Nanobody design against a bacterial toxin

Target, a bacterial toxin (possibly a single domain of it): MKTVLFAPEALNDLDDIWLHIAQDSLFRTDRFIDELRGLCEEKLVLFPKMGGARGYLAEGVLAFPHGSYLIYYRVRQAAVEIIRVMHGSVDVENALP

Starting nanobody (VHH): QVQLVESGGGLVQAGGSLRLSCTASGRADSLRRIAWFRQAPGKEREFLATVEWDSGTTYYMDSVKGRFTISRDKGKNTVYLQMDSLKPEDTAVYYCTAREYIGLSFTYWGQGTQVTVSS

Predicted structure:
Amino acid sequence: MKTVLFAPEALNDLDDIWLHIAQDSLFRTDRFIDELRGLCEEKLVLFPKMGGARGYLAEGVLAFPHGSYLIYYRVRQAAVEIIRVMHGSVDVENALP
Amino acid sequence: QVQLVESGGGLVQAGGSLRLSCTASGRADSLRRIAWFRQAPGKEREFLATVEWDSGTTYYMDSVKGRFTISRDKGKNTVYLQMDSLKPEDTAVYYCTAREYIGLSFTYWGQGTQVTVSS
Repeated sequence: MKTVLFAPEALNDLDDIWLHIAQDSLFRTDRFIDELRGLCEEKLVLFPKMGGARGYLAEGVLAFPHGSYLIYYRVRQAAVEIIRVMHGSVDVENALP
Repeated sequence: QVQLVESGGGLVQAGGSLRLSCTASGRADSLRRIAWFRQAPGKEREFLATVEWDSGTTYYMDSVKGRFTISRDKGKNTVYLQMDSLKPEDTAVYYCTAREYIGLSFTYWGQGTQVTVSS
């Protein structure tokens, strides 16, 4: 079974999201992050090709929605690598390697 | 794992100051973010301020901005909360909590330290 790995940029993205939502509600921000982690660890691990292909951004990149955000990821042999988590309105083209 | 121990609580008069400390032991190098919360009797736990462990970048809730200062000393594995201009409504149990980057929720919590602000 694959594990989930969060890239440093993705962890920074999640920290920013946590802080943003926390300004309104600690409960909602904790719940949002827990749901996102669960999605990554449960659904993306079991069904890694559920996301839409975003090969135009970088080879092998997939994206899956969670709320108003998109989870950008790659499938590795031993892991699902979470690359970025960005609001759906953000142009991610210059943010990916 | 990580253990957190708060200290520095006590009784203080309104308008006074108090400095809380939170010392991390164990795998403190795995921590990404340390935060202070408080809980007054009969109320939900309230987030106050947070510091990113590596960069030292801070964030404050509006309710304490300008009165409270969070800081960290990596050499001592310690985070501080300097509380100035204290008011009776600041009376609460203050909790230090920490989050690892792998665990996205705050996983480690101290036992809490009581702060009582008398009028």

The site is mostly helical, spanning target residues L11 to E41, plus the strand residues V4 and F6. Numbering runs sequentially along each chain and follows no antibody scheme. All structures and effects here come from a structure prediction model, so real binding may differ.

1. With R32M/R33V/R99V/F106W, the nanobody is predicted to bind less readily than the starting design. Three arginines in CDR1 and CDR3 become hydrophobic, and a CDR3 ring grows. Neither design docks reliably, so contacts cannot explain the drop.

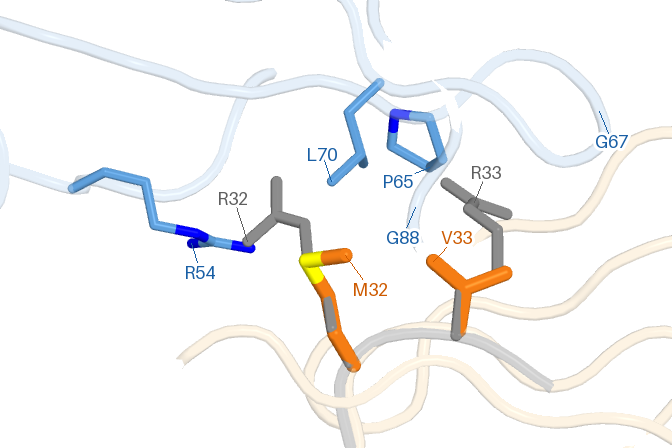
R32M/R33V near target R54, P65 and L70, with the old binder overlaid on the new pose, old side chains gray, new ones orange and target residues blue. Throughout, dashed lines are the polar contacts of just the one model drawn; a bond that most other predictions lack is treated as absent in the text.

2. Against the start, R32N/Y59N/S105Q/F106V is predicted to make about an equal binder. Putting an amide in each CDR and shrinking F106 leaves the placement uncertain, and the changes are dropped.

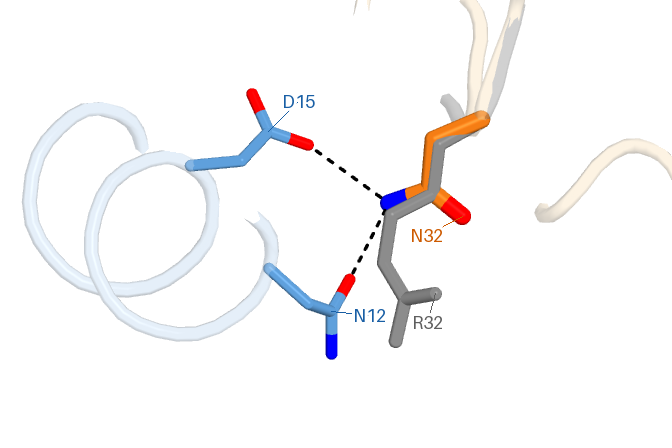
R32N near target N12 and D15, with the old binder overlaid on the new pose.

3. Following R32N/Y59V, modelled binding is about as strong as before. Valine at CDR2 position 59 does no more than asparagine to settle the docking, so the start stays.

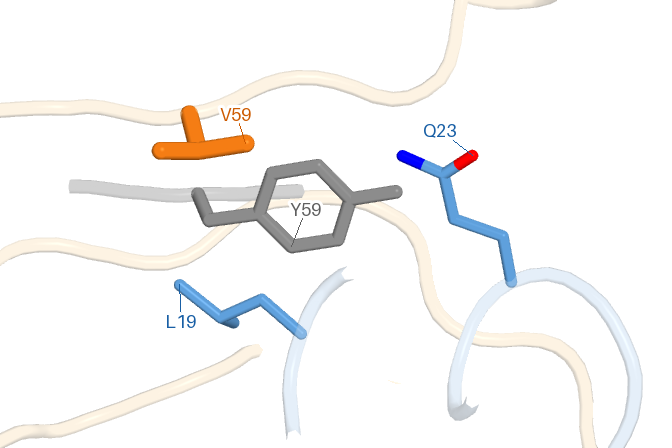
Y59V beside target L19 and Q23.

4. When R33Y/F106S is applied, predicted binding stays roughly level. CDR1 gains an aromatic ring and CDR3 loses one, but no dependable interface appears and neither change is kept.

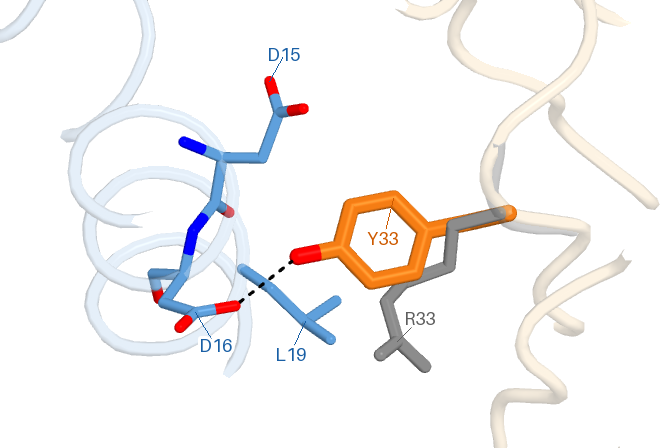
R33Y near target D15, D16 and L19, with the old binder overlaid on the new pose.

5. Carrying R99N/Y101L/F106Q, the nanobody is expected to bind less readily than the start. CDR3 gives up a charge and two rings, though the docking is too uncertain to say which loss matters.

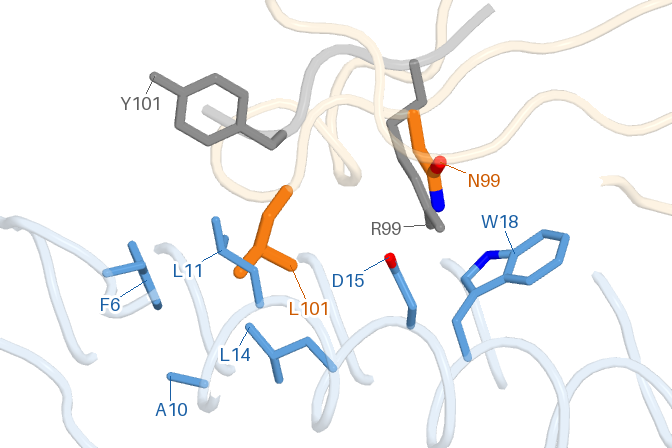
Y101L and R99N with target F6, L11, D15 and W18.

6. Compared with the start, R33L/T50V is predicted to give a poorer binder. Both changes replace polar side chains with aliphatic ones, again without a trustworthy pose to interpret.

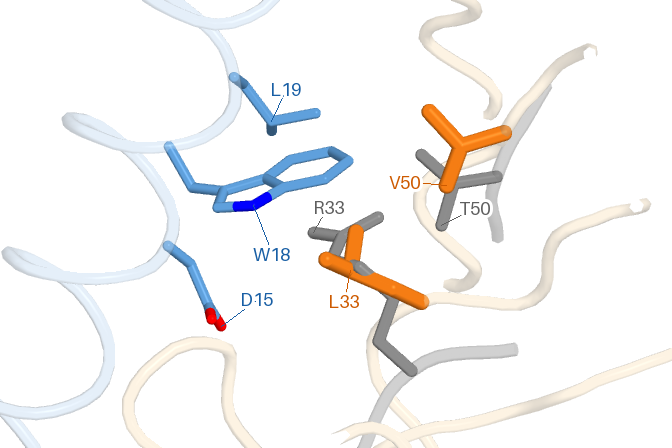
R33L/T50V with target D15, W18 and L19.

7. After R32Y/Y59F, computed binding is about the same. Trading a CDR1 charge for a ring and removing a CDR2 hydroxyl does not define a binding mode, and both changes are set aside.

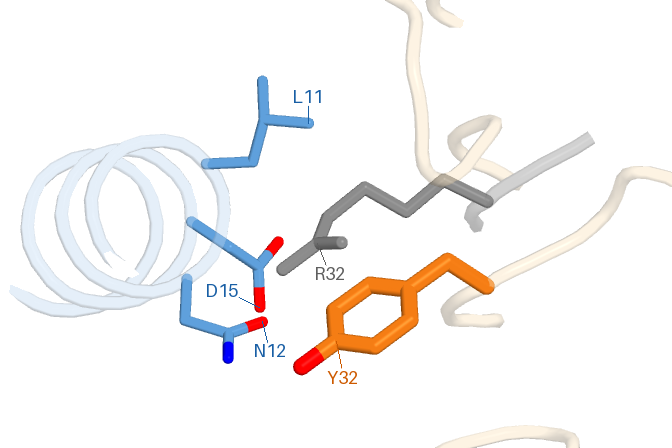
R32Y beside target L11, N12 and D15.

8. With R32K/R33G/Y59F applied, binding is expected to weaken. Position 32 stays positive while 33 loses its side chain. There are no reliable contacts to compare, and the start remains the best design so far.

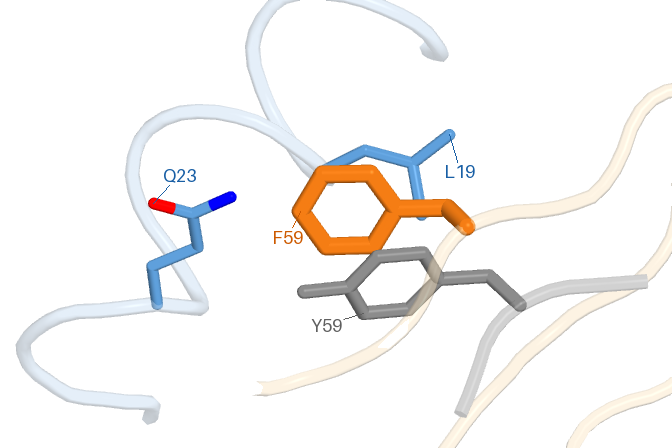
Y59F beside target L19 and Q23.

9. Given R99L/G103F, the nanobody is predicted to bind more readily, and it now docks in a defined way. Where glycine offered no side chain, F103 in CDR3 lies against target F6, L11, L14, I33 and R37, with backbone hydrogen bonds to D15 and R37. Covering this largely hydrophobic patch plausibly drives the gain, although L99, which has no consistent contact, may help indirectly. Both changes carry forward.

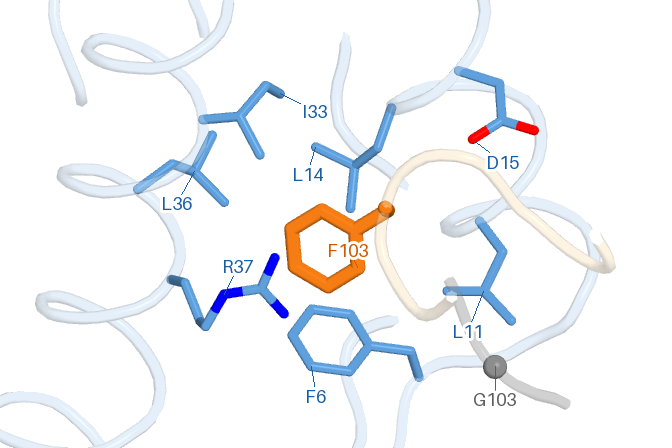
G103F among target F6, L11, L14, I33 and R37, with the old binder overlaid on the new pose.

10. Against variant 9, E100V/I102A is predicted to make a better binder, and is kept. CDR3 position 100 has no stable contact either way, while trimming I102 removes its packing against target D15, W18 and L19 and its backbone hydrogen bond to D15. The pose shifts: binder R32 swaps a hydrogen bond to target N12 for a D15 salt bridge and contact with L11, framework F37 reaches target W18, and binder Y101 loosens from L11 and D15. The benefit may come from this repositioning.

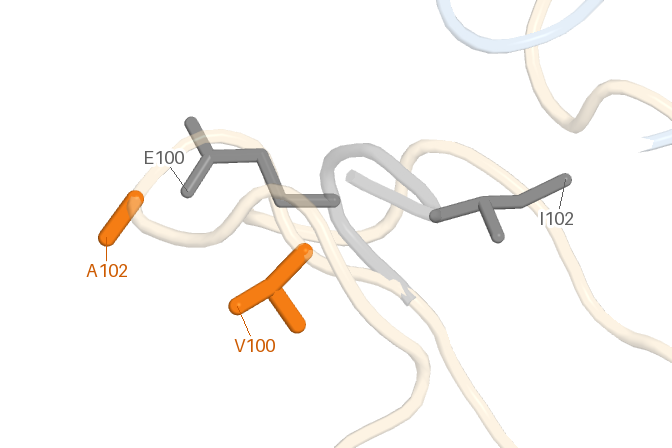
I102A and E100V, with the old binder overlaid on the new pose and no target residue near enough to draw.

11. Following R33Y/Y101S, modelled binding is stronger, and both changes stay. In CDR1, R33's salt bridge to target D15 gives way to a tyrosine that hydrogen-bonds to D16 and rests on L19, a sensible match for neighbouring acidic and hydrophobic residues. Binder position 101 goes from grazing L11 to grazing D15. The pose moves again, drawing binder R32 from L11 onto N12 and D15, while framework F37 and F47 leave target W18. R33Y brought no gain in variant 4, so its value may depend on the accompanying CDR3.

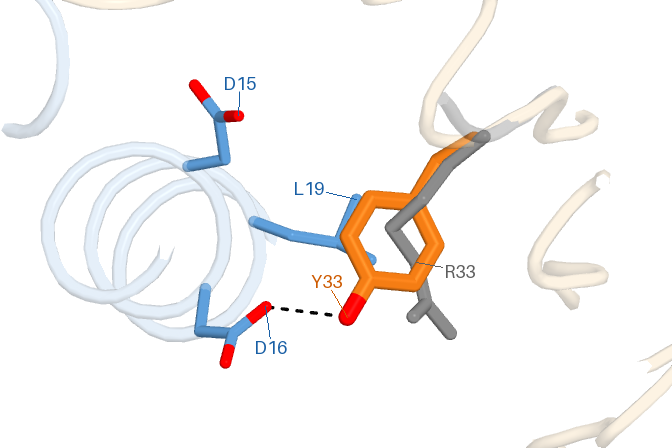
R33Y with target D15, D16 and L19, the old binder overlaid on the new pose.

12. When A28T/S105G/T107V is applied, binding is expected to strengthen, and all three are kept. In CDR3, V107 sits against target W18 as threonine did, and a methyl in place of the hydroxyl may suit the indole better. G105 skims target R37, where serine skimmed D34 too, and CDR1 position 28 still has no lasting contact. Such similar contacts leave the cause uncertain.

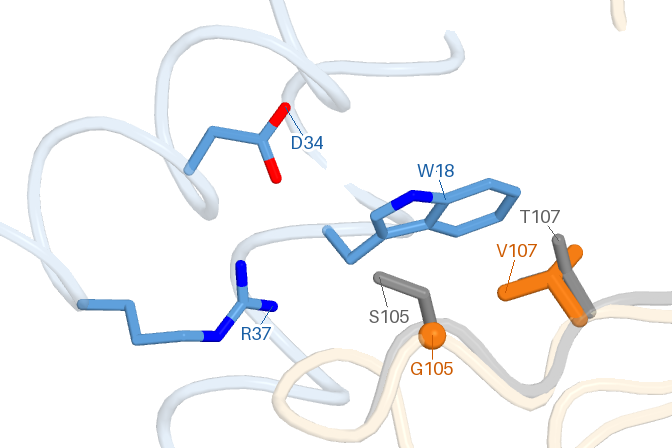
T107V and S105G with target W18, D34 and R37.

13. With R32F/V100F/G105P/V107L, the nanobody is predicted to bind far less readily than variant 12, and loses its defined pose. Phenylalanine cannot replace R32's salt bridges to target D15 and D16 or its hydrogen bond to N12. Added bulk and a proline could also distort CDR3, so the blame may be shared.

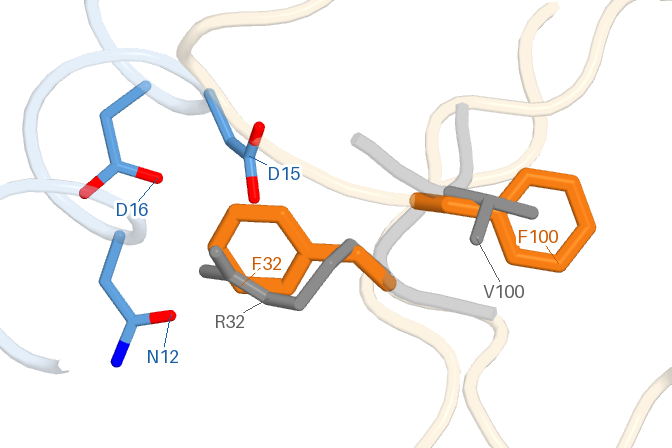
R32F and V100F laid onto the earlier design's pose, with target N12, D15 and D16.

14. Against variant 12, L99F/V100A/S101E/L104I is predicted to give a much poorer binder, with no dependable docking. Beforehand, binder L99 lies against target D15 and W18, where a ring may not fit, and S101 brushes D15, which could repel glutamate. The other two CDR3 positions had only marginal contacts.

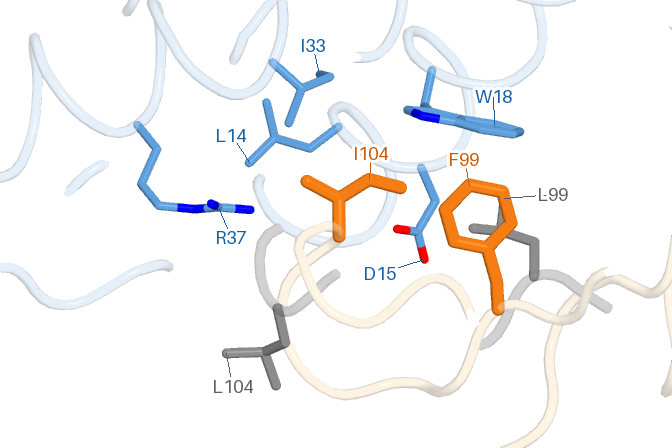
L99F and L104I with target D15, W18, I33 and R37.

15. After R32A/Y59E/L104G, computed binding is far weaker than for variant 12, and the placement becomes uncertain. Alanine removes R32's pairing with the target aspartates, glutamate replaces the ring lying on target Q23, and glycine may loosen CDR3 near target R37. This second collapse without R32 suggests that it matters, without isolating it.

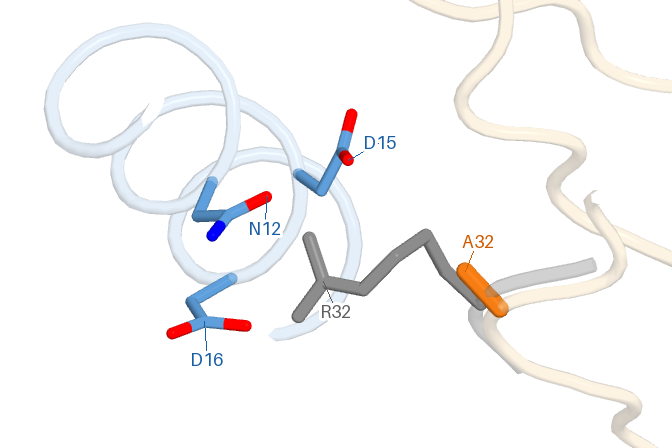
R32A laid onto the earlier design's pose, with target N12, D15 and D16.

16. With A102T/F103I/L104P applied, binding is expected to weaken, so variant 12 stands. In that design, A102 contacts target W18 and I33 and makes a backbone hydrogen bond to D15, while F103 covers F6, L11, L14 and R37. Their replacements only graze L11. P104 takes over F6, L11 and the backbone bond to R37, and the framework gains contacts with target W18 and A22, apparently too little to compensate.

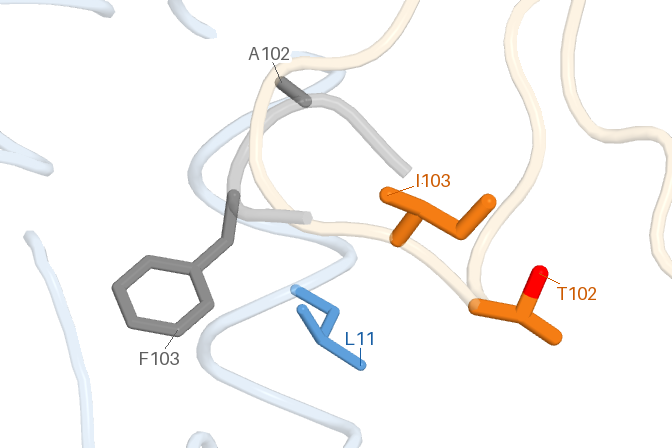
F103I and A102T near target L11, with the old binder overlaid on the new pose.

17. Carrying E52K/S55D/F103Y/F106A, the nanobody is predicted to bind more readily than variant 12, and all four changes are kept. Y103 preserves the ring's packing and the backbone bond to target R37, and adds a hydrogen bond to E41. That hydroxyl is the likeliest explanation, since positions 52 and 55 in CDR2 and 106 in CDR3 make no persistent contact before or after, though indirect effects remain possible.

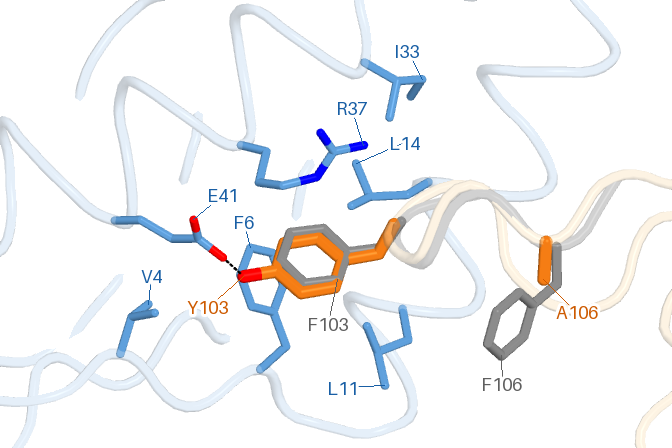
F103Y and F106A with target F6, L11, L14, R37 and E41.

The best design overall is variant 17, predicted to bind far better than the start through a confidently modelled interface: QVQLVESGGGLVQAGGSLRLSCTASGRTDSLRYIAWFRQAPGKEREFLATVKWDDGTTYYMDSVKGRFTISRDKGKNTVYLQMDSLKPEDTAVYYCTALVSAYLGAVYWGQGTQVTVSS

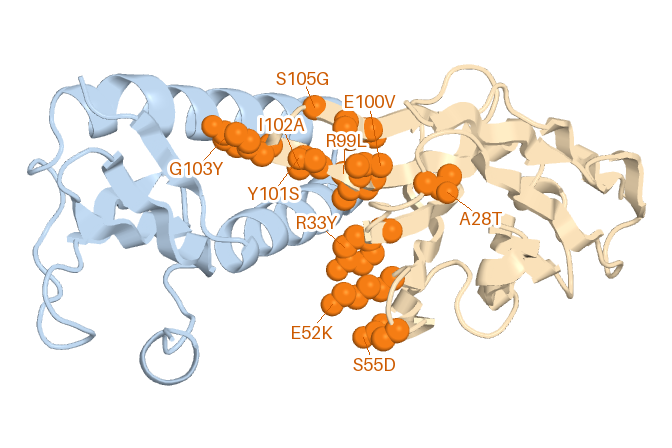
The whole final complex, with the target pale blue, the binder pale orange and side chains that differ from the start as orange spheres.

The predictions favor an aromatic ring at binder position 103 against target F6, L11, L14 and R37, preferably tyrosine to reach E41. Around it they favor a small A102 against target W18 and I33, and aliphatic L99 and V107 against L19 and W18 respectively. In CDR1, they favor arginine at 32 for target N12, D15 and D16, and tyrosine at 33 for D16 and L19. Unchanged binder residues complete the interface: F47, Y59 and M61 meet target Q23, while F37, R45 and W109 meet L26.

Because the changes come in groups, these preferences are inferences. On that basis, avoid removing the charge at 32 or the rings at 59 and 103, placing an acid near target D15, and crowding the docked CDR3 with larger side chains at 99, 100, 102 or 107 or prolines at 104 or 105.